The binder covers a patch of β-strands and neighbouring loops on its target, a T9SS type A sorting domain-containing protein from Bacteroidota. It is a nanobody of 120 residues, numbered sequentially along the chain rather than by an antibody scheme. All structures here are predicted, and every verdict on binding is computed from their interfaces rather than measured.

Target: MVKLKDKDKEEKARIDLEAVPNPTEYFTNVIVSFDYSKGTATLYDLSGRTISRTEIKGEKTIPVDLTNLPTGIYVVEIKTDTETGGVKVIKK

Starting nanobody: QVQLQESGGGLVQAGGSLRLSCAASGSISRLGFMGWYRQAPGKEREQVAGINEFGGATYADSVKGRFTISRDNDTVYLQMNSLKPEDTAVYYCAASRAVFAYDEGEYDYWGQGTQVTVSS

In silico complex, binder last:
């Protein structure tokens, strides 16, 4: 049995994101497991350069296009009014 | 509430090395980006280095090649080699829930600082 109401807020901050397919040759879908009303999805390279940024408004499946990017490791940040998190995406 | 505690500061001769540590407490398991700022007397606080949970790291130009940031969960380390008197400052650990943070306003938590003094 998991903890009381205060711990529910702390566990929301621990939500993992998934990206499928990963690795990818073209695009991946970032799966958001929590409810939110507004936010952004930002694709970064590992040096911190912003590659793309898209407003999101409650979608649970967020497509991210990596088609024209070099092979490498990227990170998608999901930053919302509820939760903020990131997921590593490997471009083939 | 997350609390950040720096350690490892001290006095060292120029050319020497120090390793700073910063541990987060308060049971937040996912800090997206952690890093170091420094402030010398009479100067503005400046970014030194930062690293996210995926290994993406950034460095100020003035420390590239001499400082290395690393991270194990919510503990961040700064290895400072080839220290110069100009590196003398209070070093502050900072953390953000974002994947990258560049400006001071993007950091959610700050430590109290640890003094690094480099003598010539």
């Amino acid at each position: 049995m998991v903890k009381l109401k205060d711990k529910d807020k702390e566990e929301k901050a621990r939500i993992d994101l998934e990206a499928v397919p990963n690795p990818t040759e073209y695009f991946t879908n970032v799966i958001v497991s929590f409810d939110y009303s507004k936010g952004t999805a930002t694709l970064y390279d590992l040096s911190g350069r912003t590659i793309s940024r898209t407003e999101i408004k409650g979608e649970k499946t967020i497509p991210v296009d990596l088609t024209n990017l070099p092979t490498g490791i990227y990170v998608v940040e999901i930053k919302t009014d509820t939760e903020t998190g990131g997921v590593k995406v490997i471009k083939k | 509430q997350v609390q950040l505690q720096e350690s490892g500061g001290g006095l060292v001769q120029a050319g020497g090395s120090l390793r700073l540590s910063c541990a987060a407490s308060g049971s937040i398991s996912r800090l997206g980006f952690m890093g170091w700022y420094r402030q010398a007397p009479g100067k503005e606080r400046e970014q030194v280095a930062g690293i996210n949970e995926f290994g993406g790291a950034t460095y100020a130009d003035s420390v590239k090649g001499r400082f290395t940031i690393s991270r194990d969960n919510d503990t961040v380390y700064l290895q400072m080699n080839s220290l110069k008197p100009e590196d003398t400052a209070v070093y502050y650990c900072a953390a953000s829930r974002a994947v990258f943070a560049y400006d001071e306003g993007e950091y959610d938590y700050w430590g109290q600082g640890t003094q690094v003094t480099v003598s010539s």

At the start, the binder's CDR1 lies against target R14, CDR2 against V75 and the G86–K88 strand, and CDR3 against Y44, V75, E77 and the L46–G48 loop. All mutations are in the binder, and each mutant is built on and compared with the best design so far.

The first mutant is G56K/Y102S. G56 in CDR2 grazes target L46, while Y102 in CDR3 rests on G48 and hydrogen-bonds to its backbone. Predicted affinity falls sharply. No reliable pose emerges, and this pair alone cannot separate the added lysine from the lost tyrosine.

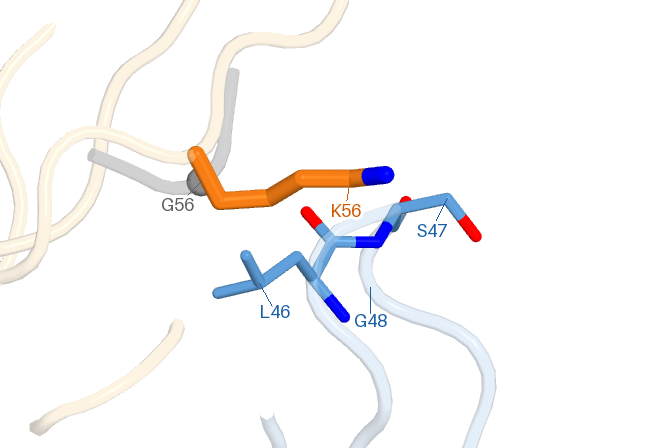
G56K, overlaid on the earlier pose near L46, S47 and G48, with the old side chain gray, the new one orange and target residues blue. Throughout, dashed lines are the polar contacts of just the one model drawn; a bond that most other predictions lack is treated as absent in the text.

F54H changes the CDR2 phenylalanine that lies across target V75, G86, V87 and K88. The result is a steep fall in predicted affinity, with no dependable pose. Histidine keeps a ring but is smaller and more polar, probably a poor match for this largely nonpolar surface.

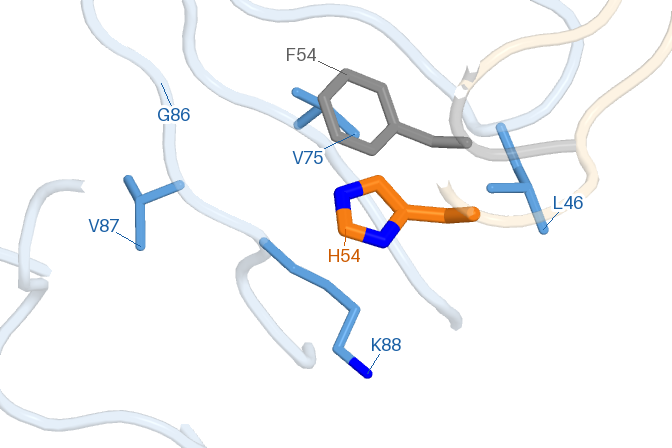
F54H beside target L46, V75 and G86–K88.

S27T/F54L replaces the same ring, along with a CDR1 serine that has no stable contact. Predicted affinity drops far, and the binder again lacks a convincing placement. The leucine is the likelier cause, given its position, though it is not tested alone.

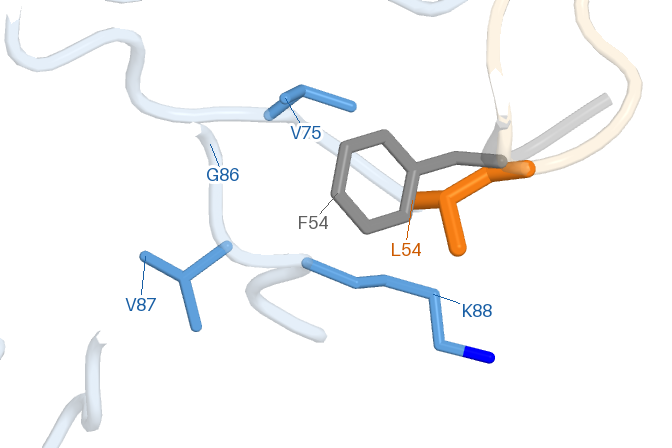
F54L, overlaid on the earlier pose, with target V75 and G86–K88.

F54V puts a short, branched side chain where the ring covers V75 and G86–K88. Predicted affinity falls heavily and the pose is uncertain. Hydrophobicity alone seems insufficient: the strand offers little relief at G86, and a broad, flat ring may cover it best.

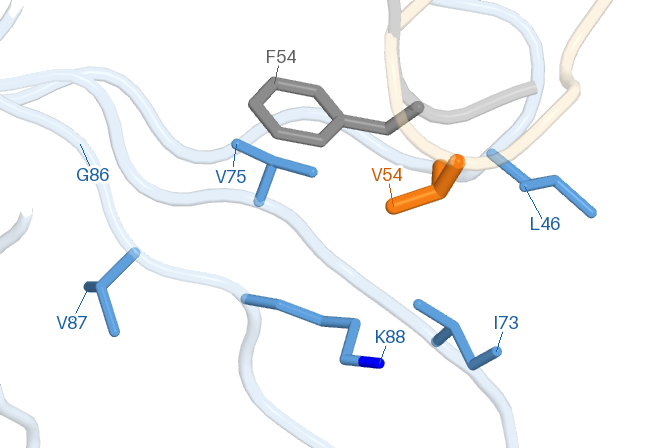
F54V near target V75 and G86–K88.

F100I/Y102R alters two CDR3 aromatics: F100, which contacts target Y44, L46, S47 and G48, and Y102, on G48. Predicted affinity holds about level, and the pair is not kept. In a shifted pose, I100 reaches only Y44 and G48, R102 preserves the hydrogen bond, and binder V99 leaves Y44. New links may compensate: binder E53 forms a salt bridge with R14, while N52 and R97 hydrogen-bond to the backbones of L46 and K12, respectively.

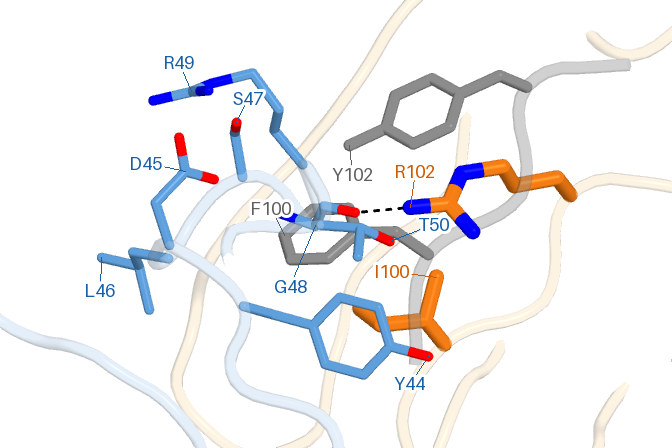
F100I/Y102R along target Y44–T50.

In S29E/A57L, the original residues only brush the target, S29 of CDR1 at R14 and A57 of CDR2 at L46. There is little change in predicted affinity, so the starting design stays. E29 finds no lasting partner. L57 hydrogen-bonds to L46 backbone to backbone, which needs no leucine side chain.

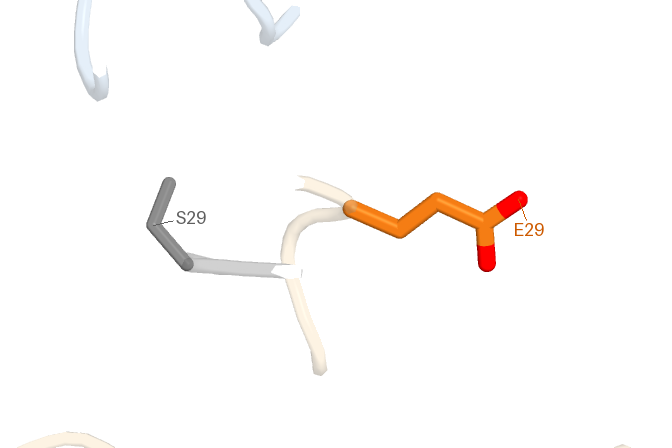
S29E, with the earlier binder overlaid on the new pose and no target residue close enough to draw.

A98L enlarges a CDR3 alanine that just reaches target E77 and T84. Predicted affinity rises, making this the best design so far. The leucine packs against K79, plausibly using the hydrocarbon stem of the lysine as a nonpolar surface that alanine is too short to reach.

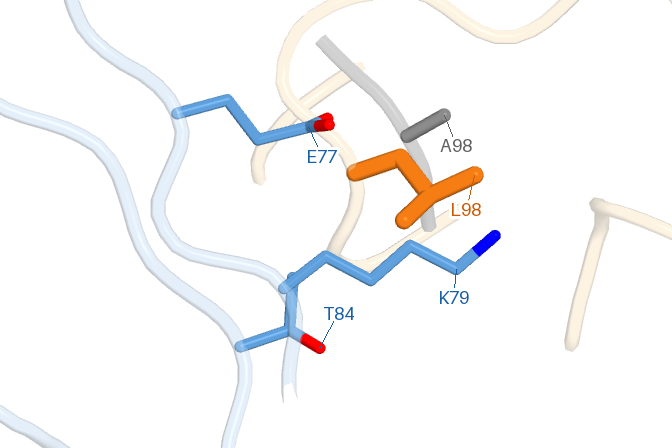
A98L among target E77, K79 and T84.

F54L/F100E removes both the ring on V75 and G86–K88 and the ring on Y44 and L46–G48. A large fall in predicted affinity follows, leaving no credible pose. Either mutation could be responsible, and a carboxylate would be costly to bury near target D45 and E77.

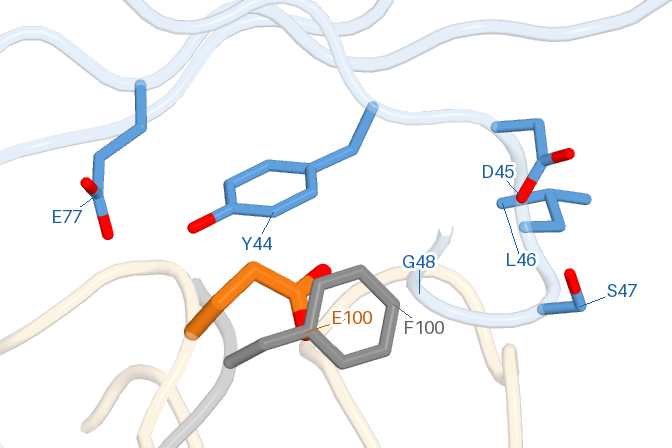
F100E, overlaid on the earlier pose, with target Y44–G48 and E77.

Y102S, now on its own, removes the tyrosine that hydrogen-bonds to the target's G48 backbone. Predicted affinity is essentially unchanged, and the mutation is not carried forward. S102 makes no regular contact, so the bond appears dispensable. This points to G56K as the trouble in the first mutant, although the background now includes L98.

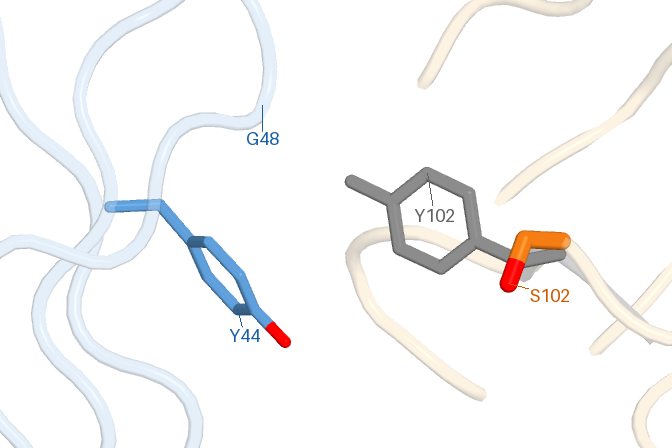
Y102S near target Y44 and G48.

G32N/Y102R changes that tyrosine again, together with a CDR1 glycine that has no consistent contact. Predicted affinity goes up, and both mutations join L98 in the best design so far. N32 only skims target G86, and R102 only skims G48. However, the pose shifts and two salt bridges form, binder R30 to E83 and binder D74 to R14. The gain may come from this repositioning, and neither mutation can be credited alone.

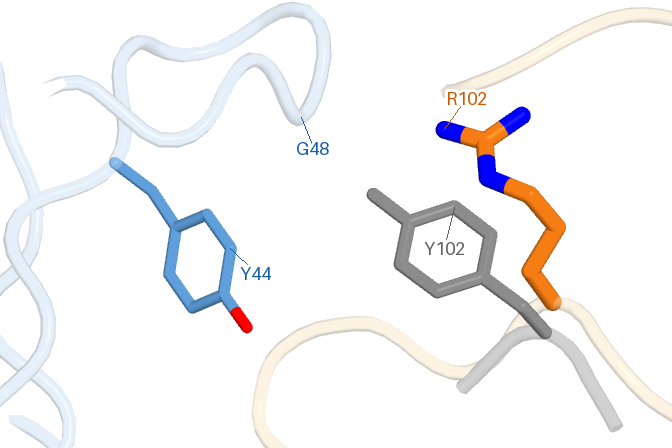
Y102R near target Y44 and G48.

G55H/L98S replaces a CDR2 glycine at the edge of target L46 and the leucine that leans on K79. This time predicted affinity falls steeply. S98 hydrogen-bonds to K79, but H55 has no steady partner, the R30–E83 bridge breaks, and binder V99 and F100 lose Y44 and L46, respectively. An exposed hydrogen bond may be a poor substitute for packing, though losing the flexible glycine could also matter.

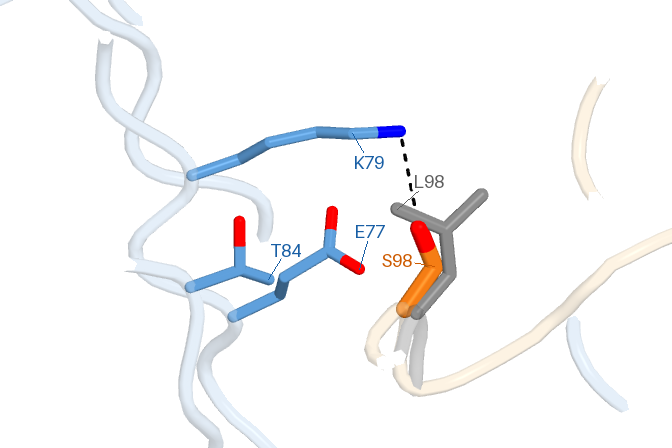
L98S among target E77, K79 and T84.

I28E/E53D involves two residues near target R14: I28 of CDR1 touches it lightly, and E53 of CDR2 now forms a salt bridge with it. Predicted affinity falls. Neither new acid holds a contact, perhaps because aspartate is too short and E28 is poorly placed. The pose moves, and binder N32 gains a hydrogen bond to the T84 backbone, but the R30–E83 and D74–R14 bridges and F54's contact with K88 are lost.

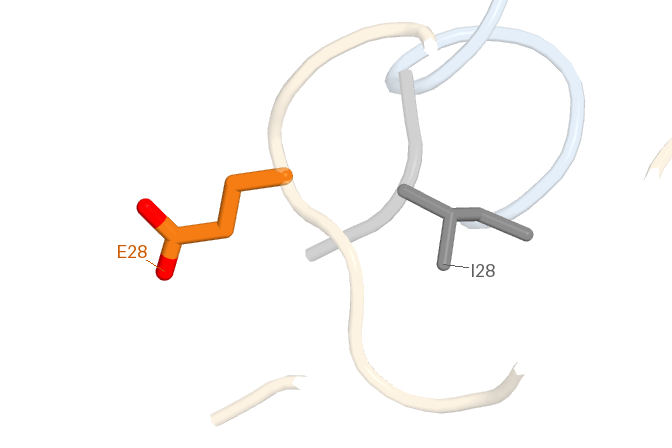
I28E, with the earlier binder overlaid on the new pose and no target residue within drawing range.

E53D/F100A shortens the same glutamate and removes the ring lying on target Y44 and L46–G48. Predicted affinity drops a long way, and no trustworthy pose remains. The fall exceeds that of the previous E53D mutant, suggesting that position 100 needs nonpolar bulk, which isoleucine supplies and alanine does not.

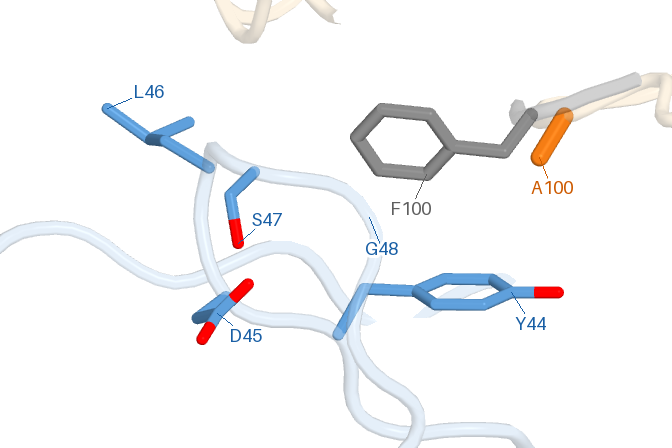
F100A, overlaid on the earlier pose, with target Y44–G48.

F54L/F100Y swaps the ring on the target's G86–K88 strand for leucine and adds a hydroxyl to the ring by Y44. The fall in predicted affinity is large. Y100 packs against Y44, G48 and V75 and hydrogen-bonds to the D45 and L46 backbones. L54 keeps V75, G86 and V87 but misses K88, and the shifted pose loses the R30–E83 and D74–R14 bridges. Since every replacement of F54 accompanies a steep fall, the tyrosine may not be at fault.

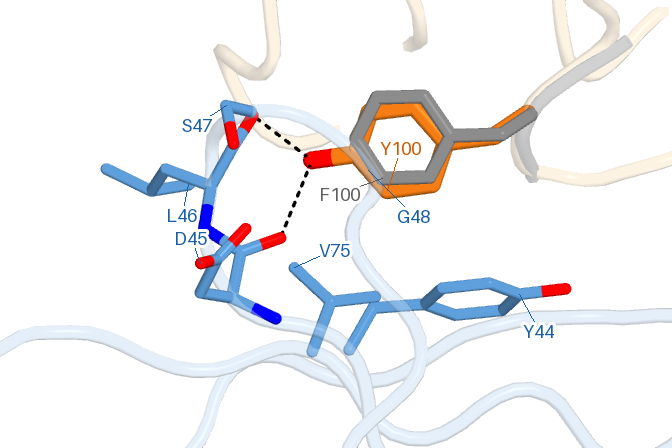
F100Y beside target Y44–G48 and V75.

V99I adds one carbon to the CDR3 valine that sits against target Y44, V75 and E77 and hydrogen-bonds to E77 through its backbone. Predicted affinity declines. I99 keeps these contacts and adds G85 and G86, but the R30–E83 bridge disappears. The extra bulk may nudge the binder enough to cost more than the new packing returns.

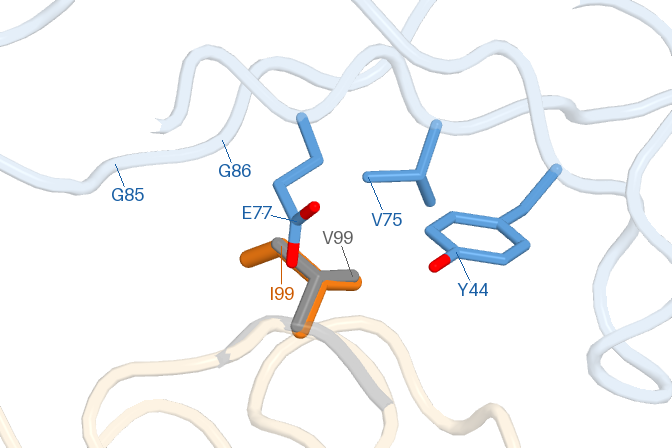
V99I among target Y44, V75, E77, G85 and G86.

T58I/R97P changes two peripheral residues, T58 of CDR2 glancing off target S47 and R97 of CDR3 off T84. Predicted affinity rises, and both are kept. I58 lightly touches S47 and G48, P97 still only brushes T84, and binder S29 now packs against A13. These contacts explain little. Proline may stiffen CDR3 in a useful shape, but its effect is not isolated.

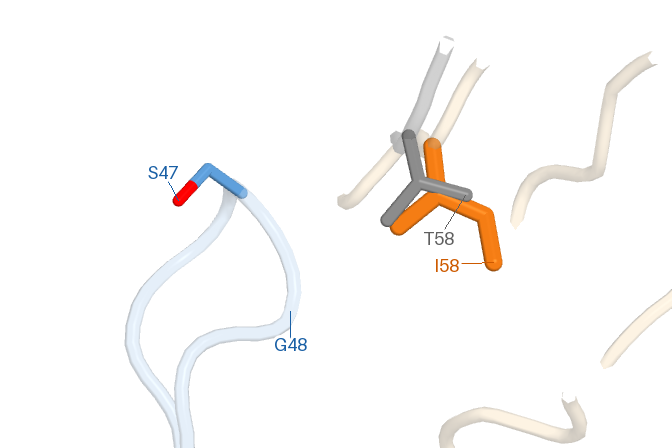
T58I near target S47 and G48.

This mutant is the best overall. It carries G32N, T58I, R97P, A98L and Y102R, with a confidently modelled interface and predicted affinity far above the start.

Final nanobody: QVQLQESGGGLVQAGGSLRLSCAASGSISRLNFMGWYRQAPGKEREQVAGINEFGGAIYADSVKGRFTISRDNDTVYLQMNSLKPEDTAVYYCAASPLVFARDEGEYDYWGQGTQVTVSS

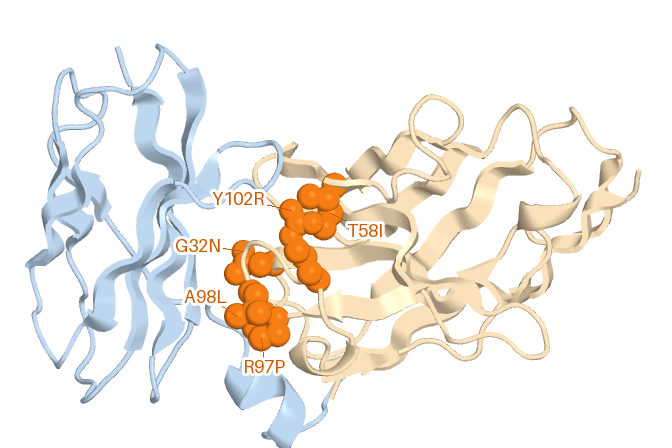
The final complex, with the target pale blue, the binder pale orange and side chains that differ from the start as orange spheres.

For this target, the predictions favor a closely fitted nonpolar core: phenylalanine at binder position 54 over target V75 and G86–K88, leucine at 98 against K79, valine at 99 against Y44, V75 and E77, and a bulky hydrophobic side chain at 100 by Y44 and G48. Around it, they favor long charged side chains, with binder R30 paired to E83 and E53 to R14. Further hydrogen bonds tie binder S29 to the K12 and A13 backbones, L31 to R14, A57 to L46 and R102 to G48, though position 102 is forgiving.

The predictions argue most directly against histidine or valine at 54 and isoleucine at 99. Evidence from paired mutations also discourages leucine at 54, aspartate at 53, serine at 98, alanine or glutamate at 100, and large replacements for G55 or G56. Added contacts tend not to raise predicted affinity when the R30–E83 bridge is lost along the way.